A minibinder against a Mesoplasma methyltransferase

A phenylalanine on an exposed β-strand marked the binding site on the target, the methylated-DNA--[protein]-cysteine S-methyltransferase from Mesoplasma. The binder was a 69-residue miniprotein. All structures and outcomes here were computed, not measured.

Target sequence: MLRTNKKKILYINNFETPLGEMISITDNNYLFFLKFRNQINEIPKFKKFEQGFQTTLKQATTKISLLVEKEIKEYFINPKKIFTIPIFYQGSEFQIQVWNQLLLIKSGMTLSYQELGLKIKKPNAQRAIGNCVGANHFTIIVPCHRVIRSNGQLGGYNGGIERKRWLLDYEKSKEDILQD

Starting binder: MKRYNARINIRWKLPDGTVFQVVVVLPNLTKEEVKEIRKELEELAKEADDNVKIRLTVEPSDKEEEEEE

Modelled complex:
């Protein structure tokens, strides 16, 4: 039940990837947050995230943080990896709608912000959709890097435009090989 | 033998309008396992508060292997 006097403890952990160090925040059952470290070091977002959960952060590994590291490593070996990590979202109704659509974009594919709006039946909300895409808490696993501008330009990415280009090229290169 | 991936979304709303959602993917299930999961989720949905919504999405797994060897 959500209404208790007990504080919720979340566990922070880190691991290396080819694109840099990532930071996870988990409990014993779910992943709550996954981002590259430089995003967190620069940001009030990490502090706002802590304030948004009435919780305490503790440095430790969990069963879920180990699963995150394992599956992200597998993704960097095979970009078609299907993630099984249990994810706990918190947000507005609109944010959840957008993030759920991101989960459906398969590796090697992209959607434009305009197409995303059409899929959630909100074609006039492109700016708000872009804000939600950028507010994604789950780097790679919820694939906000797969959303691009309708003219084919990449747009922004919280992990940096070079990481976005790398991920898209990586996911596309495997598809090109299989298509032959 | 065909295998399936099941995505489970459990979603609920707090009085202040905040939405929580849990997403879990169960990969590489048999048809019988999918049927068991669907039945369990249907029973959970009957017991759940009206503000809880449960969704099951099932799709075939990529690449099925023969196990005759």
């Amino acid at each position: 039940m959500l209404r208790t006097n007990k504080k919720k403890i979340l566990y922070i952990n880190n691991f290396e990837t080819p694109l840099g160090e990532m930071i996870s925040i988990t409990d014993n059952n779910y992943l709550f947050f996954l981002k590259f470290r430089n995003q967190i070091n620069e940001i009030p977002k990490f502090k706002k995230f802590e304030q948004g959960f009435q919780t305490t952060l503790k440095q430790a590994t969990t069963k879920i943080s180990l699963l995150v590291e394992k599956e992200i490593k597998e993704y960097f070996i095979n970009p078609k990896k299907i993630f099984t990590i249990p994810i706990f979202y918190q947000g507005s109704e609109f944010q959840i709608q957008v993030w759920n659509q991101l989960l459906l974009i398969k590796s090697g594919m992209t959607l434009s912000y305009q197409e995303l709006g059409l899929k959630i039946k909100k074609p006039n909300a492109q700016r708000a959709i872009g804000n939600c895409v950028g507010a994604n808490h789950f780097t790679i696993i919820v694939p906000c890097h797969r959303v691009i501008r309708s003219n084919g330009q990449l747009g922004g990415y919280n992990g940096g435009i070079e990481r976005k280009r790398w991920l898209l090229d990586y996911e596309k290169s495997k598809e090109d090989i299989l298509q032959d | 033998m065909k295998r399936y991936n099941a995505r489970i979304n459990i979603r609920w709303k707090l009085p202040d309008g905040t939405v929580f959602q849990v997403v879990v993917v169960l990969p590489n299930l048999t048809k019988e396992e999918v049927k068991e999961i669907r039945k369990e989720l249907e029973e959970l949905a009957k017991e759940a508060d009206d503000n809880v919504k449960i969704r099951l999405t099932v799709e075939p797994s990529d690449k099925e292997e023969e196990e005759e060897e």

In the starting model, the binder's second strand paired with that target strand, with backbone hydrogen bonds from Val19, Gln21 and Val23 to the target's Gly91, Tyr89 and Ile87, respectively. The binder's Trp12, Phe20 and Val22 gathered around target Phe88, while its Arg11 and Lys13 formed salt bridges with target Glu93. Each trial mutated the best design so far, the parent sequence, and only improvements were carried forward.

In trial 1, introducing Leu14 to Ile, Val19 to Asn and Val22 to Met sharply lowered the predicted affinity. Asn19 added a hydrogen bond to the target's Gly91 backbone but gave up packing against Ser92 and Glu93. Met22 kept valine's partners and position 14 stayed off the target, so suspicion fell mainly on position 19.

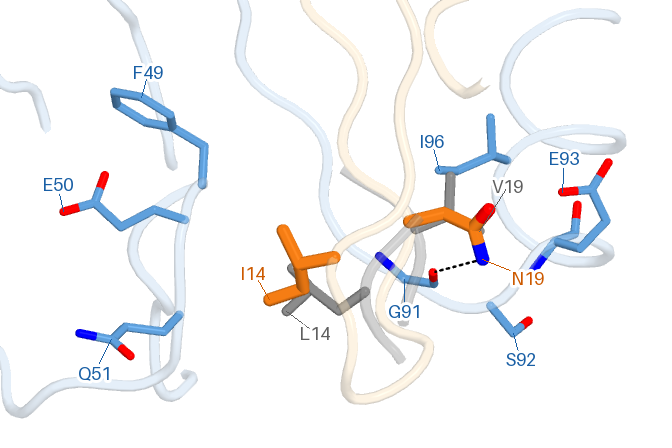
Val19 to Asn and Leu14 to Ile, with old side chains gray, new ones orange and target residues, including Gly91, Glu93 and Ile96, blue. Each close-up shows one of several predicted models, with close polar atoms joined by dashes; some don't hold up in repeat predictions, and the text doesn't count them.

With Lys13 to Arg, Val19 to Ala and Val23 to Arg, the trial 2 binder was predicted to bind far less tightly. Both arginines kept their predecessors' partners, but Ala19 no longer reached target Ser92 or Ile96. The binder also shifted, and Arg11 lost its salt bridge.

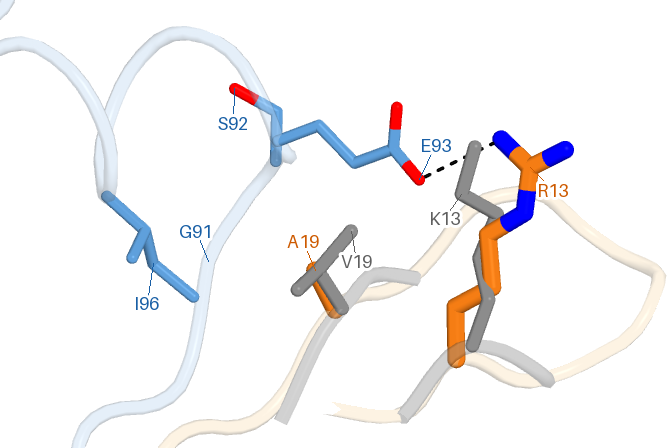
Val19 to Ala and Lys13 to Arg, with target Glu93 and Ile96.

With Gln21 to Ala, Val22 to Arg and Lys35 to Arg in place, the trial 3 binder fell far short of the parent sequence in the prediction. Ala21 lost the hydrogen bond to target Asn100, and Arg35 lay outside the interface. Arg22 brought a charge against the target's Tyr30 and Phe88, plausibly a poor exchange for valine.

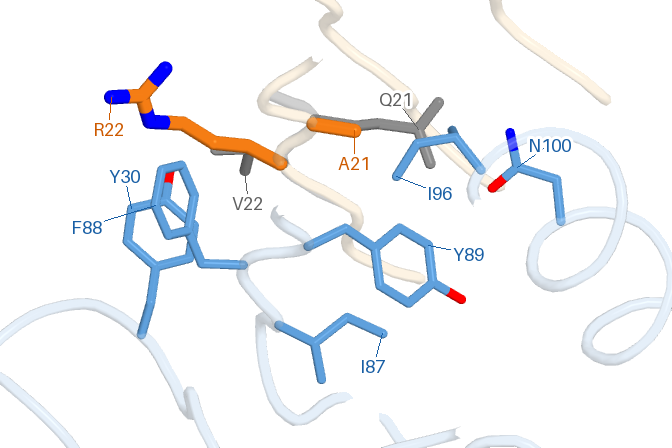
Gln21 to Ala and Val22 to Arg, with target Tyr30, Phe88 and Asn100.

In trial 4, the computed affinity of the Arg11 to Lys and Phe20 to Tyr variant came out about even with the parent sequence. Lys11 preserved the salt bridge to target Glu93. Tyr20 stayed against the target's Phe88 and Gln90 and also reached its Arg3, without evident benefit.

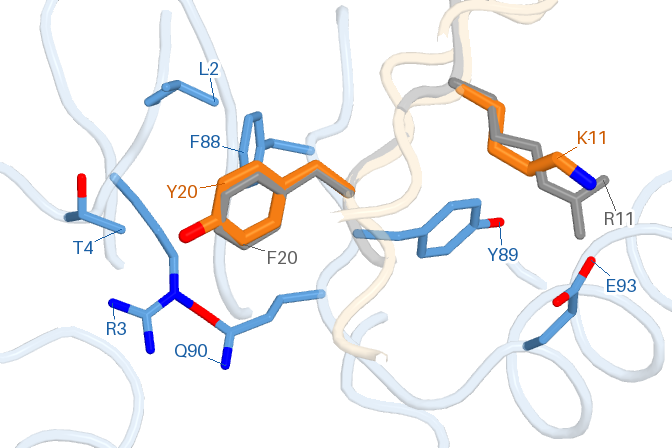
Phe20 to Tyr and Arg11 to Lys, with target Arg3, Phe88 and Glu93.

Owing to Val19 to Gln and Val22 to Trp, the modelled complex in trial 5 weakened greatly. The binder could not be placed reliably, leaving no new contacts to interpret. Both valines had packed against the target, so added polarity or bulk may have been responsible.

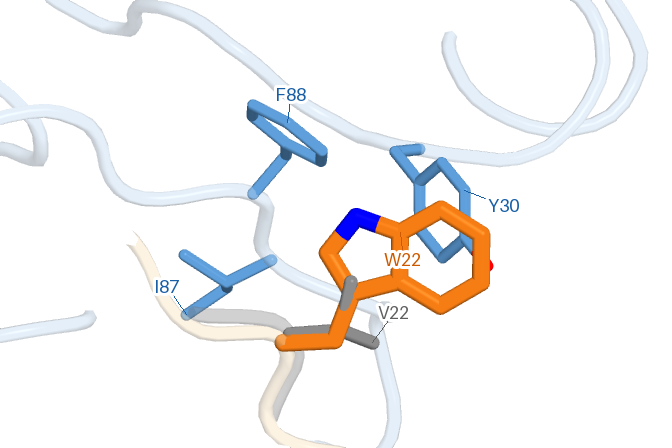
Val22 to Trp, laid onto the parent's pose, with target Tyr30 and Phe88.

In trial 6, Thr18 to Ala and Val22 to Thr were predicted to make a much poorer binder, again without a dependable pose. Thr18 had rested on target Gln90. Threonine at 22 is about valine's size, so its hydroxyl may have been unwelcome beside the target's aromatic rings, though neither mutation was tested alone.

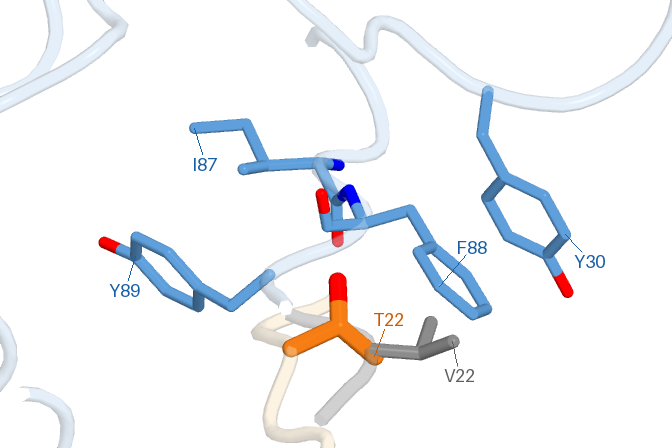
Val22 to Thr, laid onto the parent's pose, with target Tyr30 and Phe88.

Introducing Asn5 to Leu and Val19 to Thr in trial 7 lowered the predicted affinity. Leu5 gained packing against target Ile82, but Thr19 let go of the target's Ser92 and Glu93. Binder Arg11 also lost its salt bridge, and Val24 left target Pro86. Valine's shape without its hydrophobicity seemed insufficient at 19.

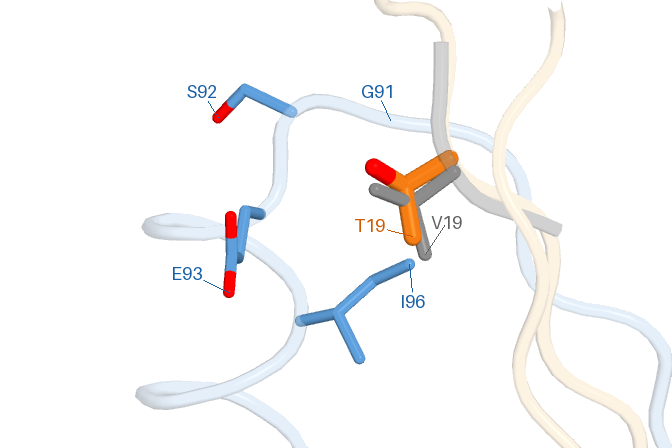
Val19 to Thr, with target Ser92, Glu93 and Ile96.

With Val19 to Ile, Phe20 to Gln and Gln21 to Ala, the trial 8 binder was predicted to bind more tightly, and it became the parent sequence. Ile19 laid a larger branched side chain against target Glu93 and Ile96. Gln20 kept the packing on target Phe88 and Gln90 and added a hydrogen bond to the latter. These changes apparently outweighed the loss of Gln21's side-chain contacts and Lys13's salt bridge. Since Ala21 was tolerated here, Arg22 became the likelier culprit in trial 3.

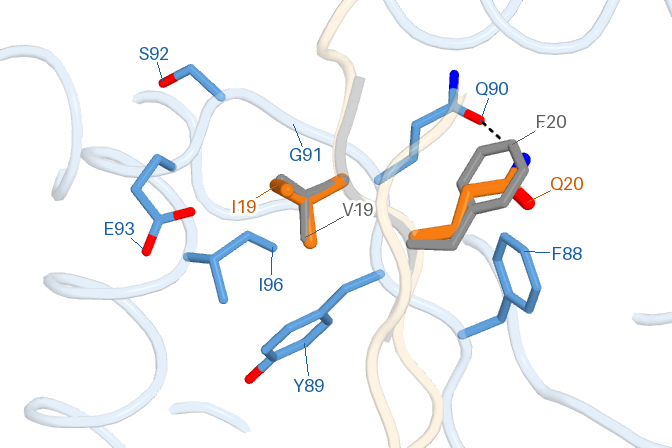
Val19 to Ile and Phe20 to Gln, with target Phe88, Gln90 and Ile96.

With Trp12 to Val and Val23 to Ile in place, the trial 9 binder was predicted to underperform the parent sequence. Val12 could not reach target Phe88 as tryptophan had, and Ile23 traded the target's Leu103 for its Tyr89. Either change could have accounted for the decline.

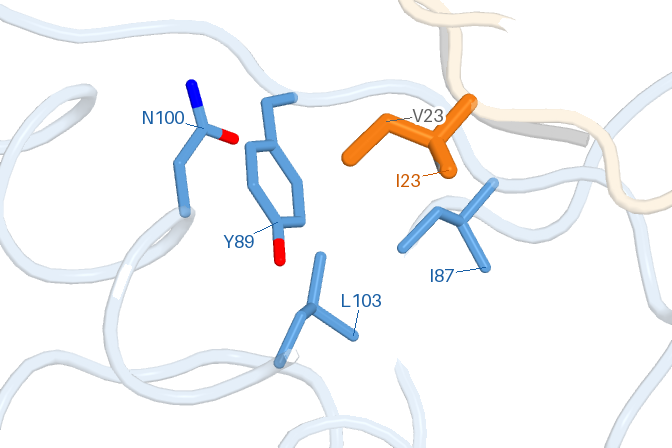
Val23 to Ile, with target Ile87, Tyr89 and Leu103.

In trial 10, the computed affinity of the Arg11 to Leu and Thr18 to Ile variant came out ahead, making it the new parent sequence. Leu11 gave up the salt bridge to target Glu93 and only grazed Ile96 and Asn100, while position 18 moved its packing from target Gln90 to Gly91. Binder Asn9 gained a hydrogen bond to target Tyr89, although Trp12 left target Phe88 and Val23 left target Leu103. These mixed changes did not clearly explain the gain.

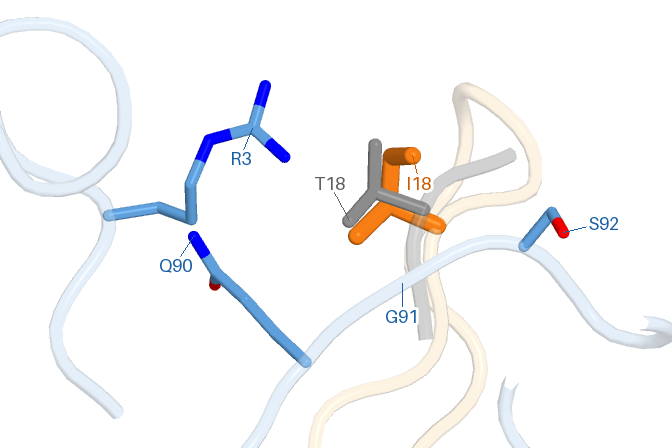
Thr18 to Ile, with target Gln90 and Gly91.

Owing to Lys13 to Asp, Ile18 to Phe and Ala21 to Gly, the modelled complex in trial 11 weakened greatly. Phe18 added packing on target Gln90, but Gly21 lost alanine's packing on target Tyr89, and binder Glu59 lost its salt bridge to target Lys106. Glycine may also have loosened the strand, and Asp13 may have been repelled by target Glu93.

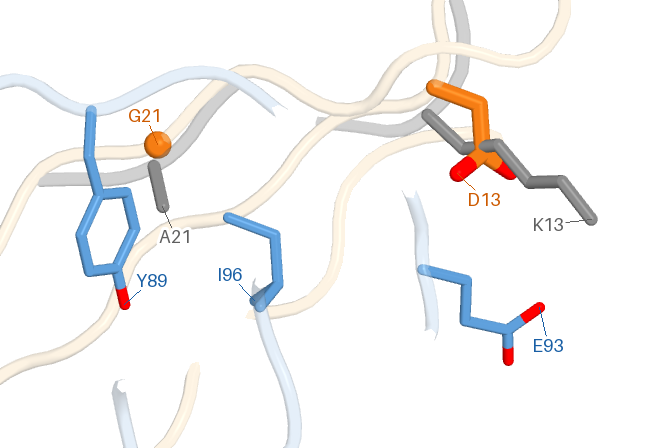
Ala21 to Gly and Lys13 to Asp, with target Tyr89 and Glu93.

In trial 12, Ile19 to Leu and Lys63 to Ile were predicted to give a much poorer binder. Position 63 had no lasting contact either way, and Leu19 kept isoleucine's partners, though Asn9 lost its bond to target Tyr89 and Ile18 slid from target Gly91 to Gln90. The contacts explained little, but leucine lacks the β-branching that favors a strand.

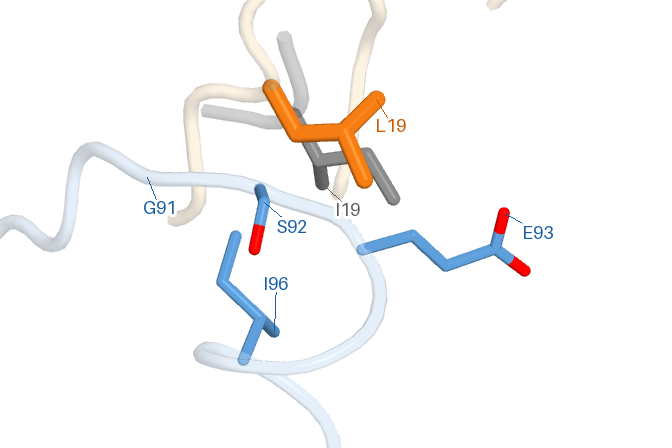
Ile19 to Leu, with target Gly91, Glu93 and Ile96.

Introducing Trp12 to Glu and Asp62 to Gln in trial 13 left the predicted affinity about the same. Trp12 was no longer engaged in this parent, Asp62 had only brushed target Lys80, and neither replacement made a lasting contact.

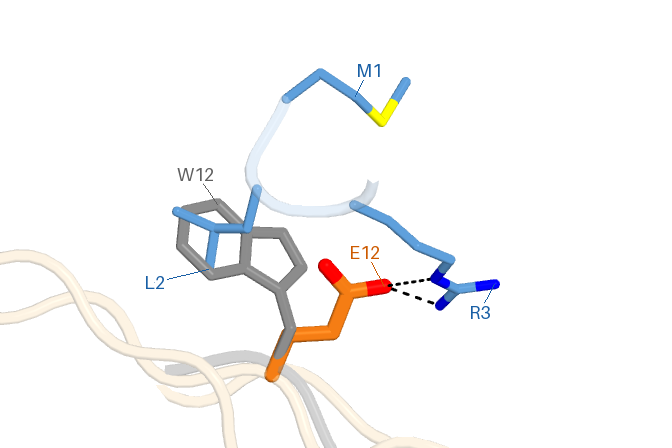
Trp12 to Glu, with target Met1, Leu2 and Arg3.

With Gln20 to His and Ala21 to Phe, the trial 14 binder was predicted to bind far less tightly. His20 kept the hydrogen bond to target Gln90, and Phe21 spread across the target's Tyr89, Ile96 and Asn100. Binder Asn9 lost its hydrogen bonds to Tyr89 and Asn100, suggesting that the new phenyl ring crowded it out.

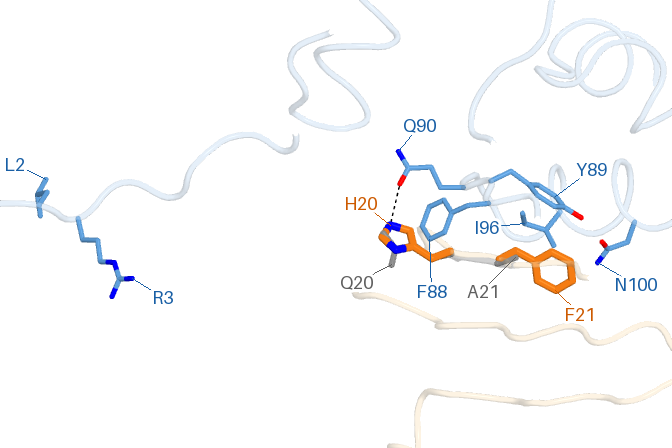
Ala21 to Phe and Gln20 to His, with target Tyr89, Gln90 and Asn100.

With Asp16 to Trp, Ile19 to Val and Gln20 to Pro in place, the trial 15 binder was predicted to trail the parent sequence badly, and no reliable pose emerged. Tryptophan cannot reproduce Asp16's salt bridge to target Arg3, and proline probably distorted the pairing strand. Valine had already served at 19 in the starting binder.

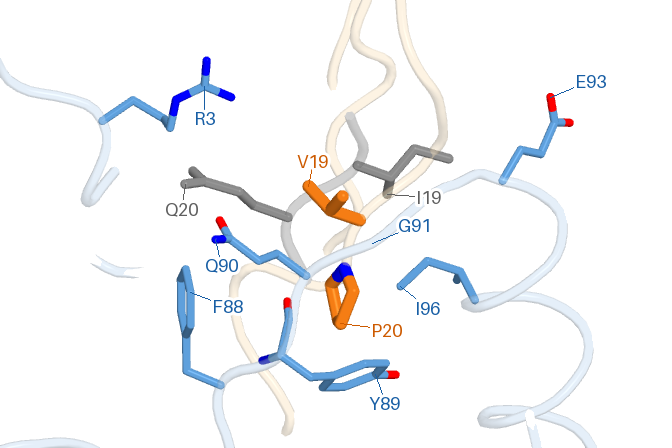
Ile19 to Val and Gln20 to Pro, laid onto the parent's pose, with target Phe88, Gln90 and Ile96.

In trial 16, the computed affinity of the Asn5 to Trp, Ile19 to Ser and Gln20 to Trp variant came out far behind. Trp5 packed against target Ile82, and Trp20 kept glutamine's partners while reaching target Met1. The likelier costs were Ser19's lost packing on target Glu93 and Ile96 and Asn9's broken bond to target Tyr89.

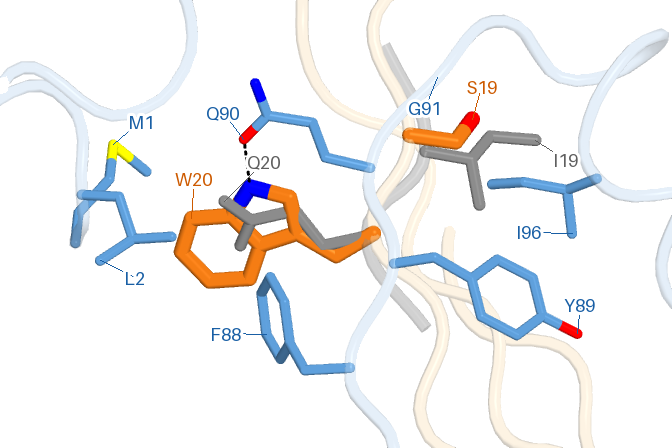
Gln20 to Trp and Ile19 to Ser, with target Met1, Phe88, Gln90 and Ile96.

After Leu14 to Tyr and Ile18 to Leu in trial 17, the modelled complex stayed about as strong as before. Both new side chains reached target Arg3, Leu18 covered target Gln90 as well as Gly91, and Lys13 regained its salt bridge. The extra contacts brought no clear advantage.

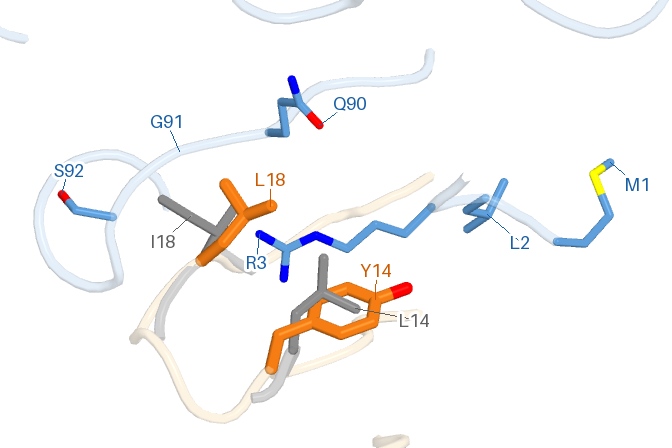
Ile18 to Leu and Leu14 to Tyr, with target Arg3, Gln90 and Gly91.

In trial 18, Leu11 to Phe, Leu14 to Met and Ile19 to Phe were predicted to make a poorer binder. Neither Phe11 nor Met14 held on to the target. Phe19 stayed on target Glu93 but lost Ile96, suggesting that a ring fitted less well than isoleucine.

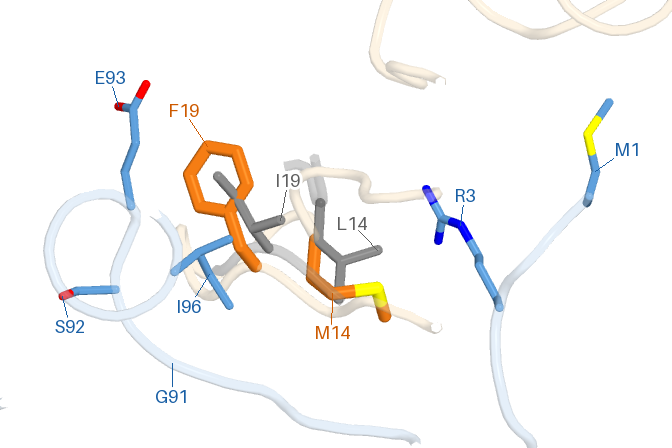
Ile19 to Phe and Leu14 to Met, with target Glu93 and Ile96.

The best design was that of trial 10, predicted to bind far better than the start. It carried Arg11 to Leu, Thr18 to Ile, Val19 to Ile, Phe20 to Gln and Gln21 to Ala.

Final binder: MKRYNARINILWKLPDGIIQAVVVVLPNLTKEEVKEIRKELEELAKEADDNVKIRLTVEPSDKEEEEEE

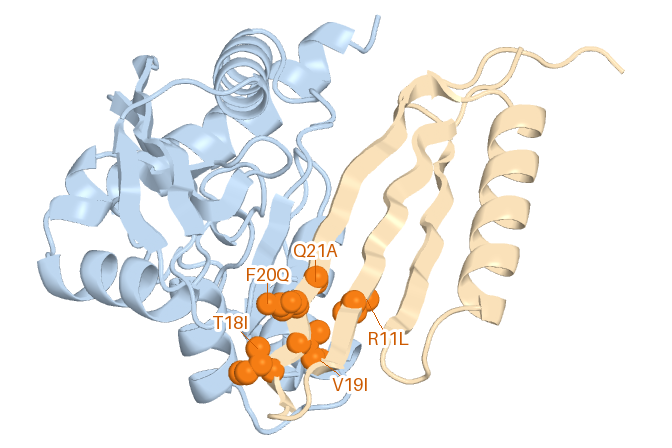
The final complex, with the target pale blue, the binder pale orange and side chains that differ from the start as orange spheres.

Because mutations always came in groups, the preferences of single positions remained inferences. The predictions favored a binder strand paired through positions 19, 21 and 23 with the target's Gly91, Tyr89 and Ile87. Position 19 did best with a β-branched hydrocarbon, notably isoleucine, against target Glu93 and Ile96. Glutamine suited position 20 beside target Phe88 and Gln90, and alanine at 21 appeared to leave room for binder Asn9 to bond with target Tyr89 and Asn100. Valine was never bettered at 22, against target Tyr30 and Phe88, or at 23, while isoleucine or leucine served at 18. The binder's Asp16 and Glu59 formed salt bridges with target Arg3 and Lys106, whereas bridges to target Glu93 were dispensable. The predictions disfavored designs with small, polar, aromatic or leucine side chains at 19, proline at 20, glycine or phenylalanine at 21, and larger or more polar residues at 22.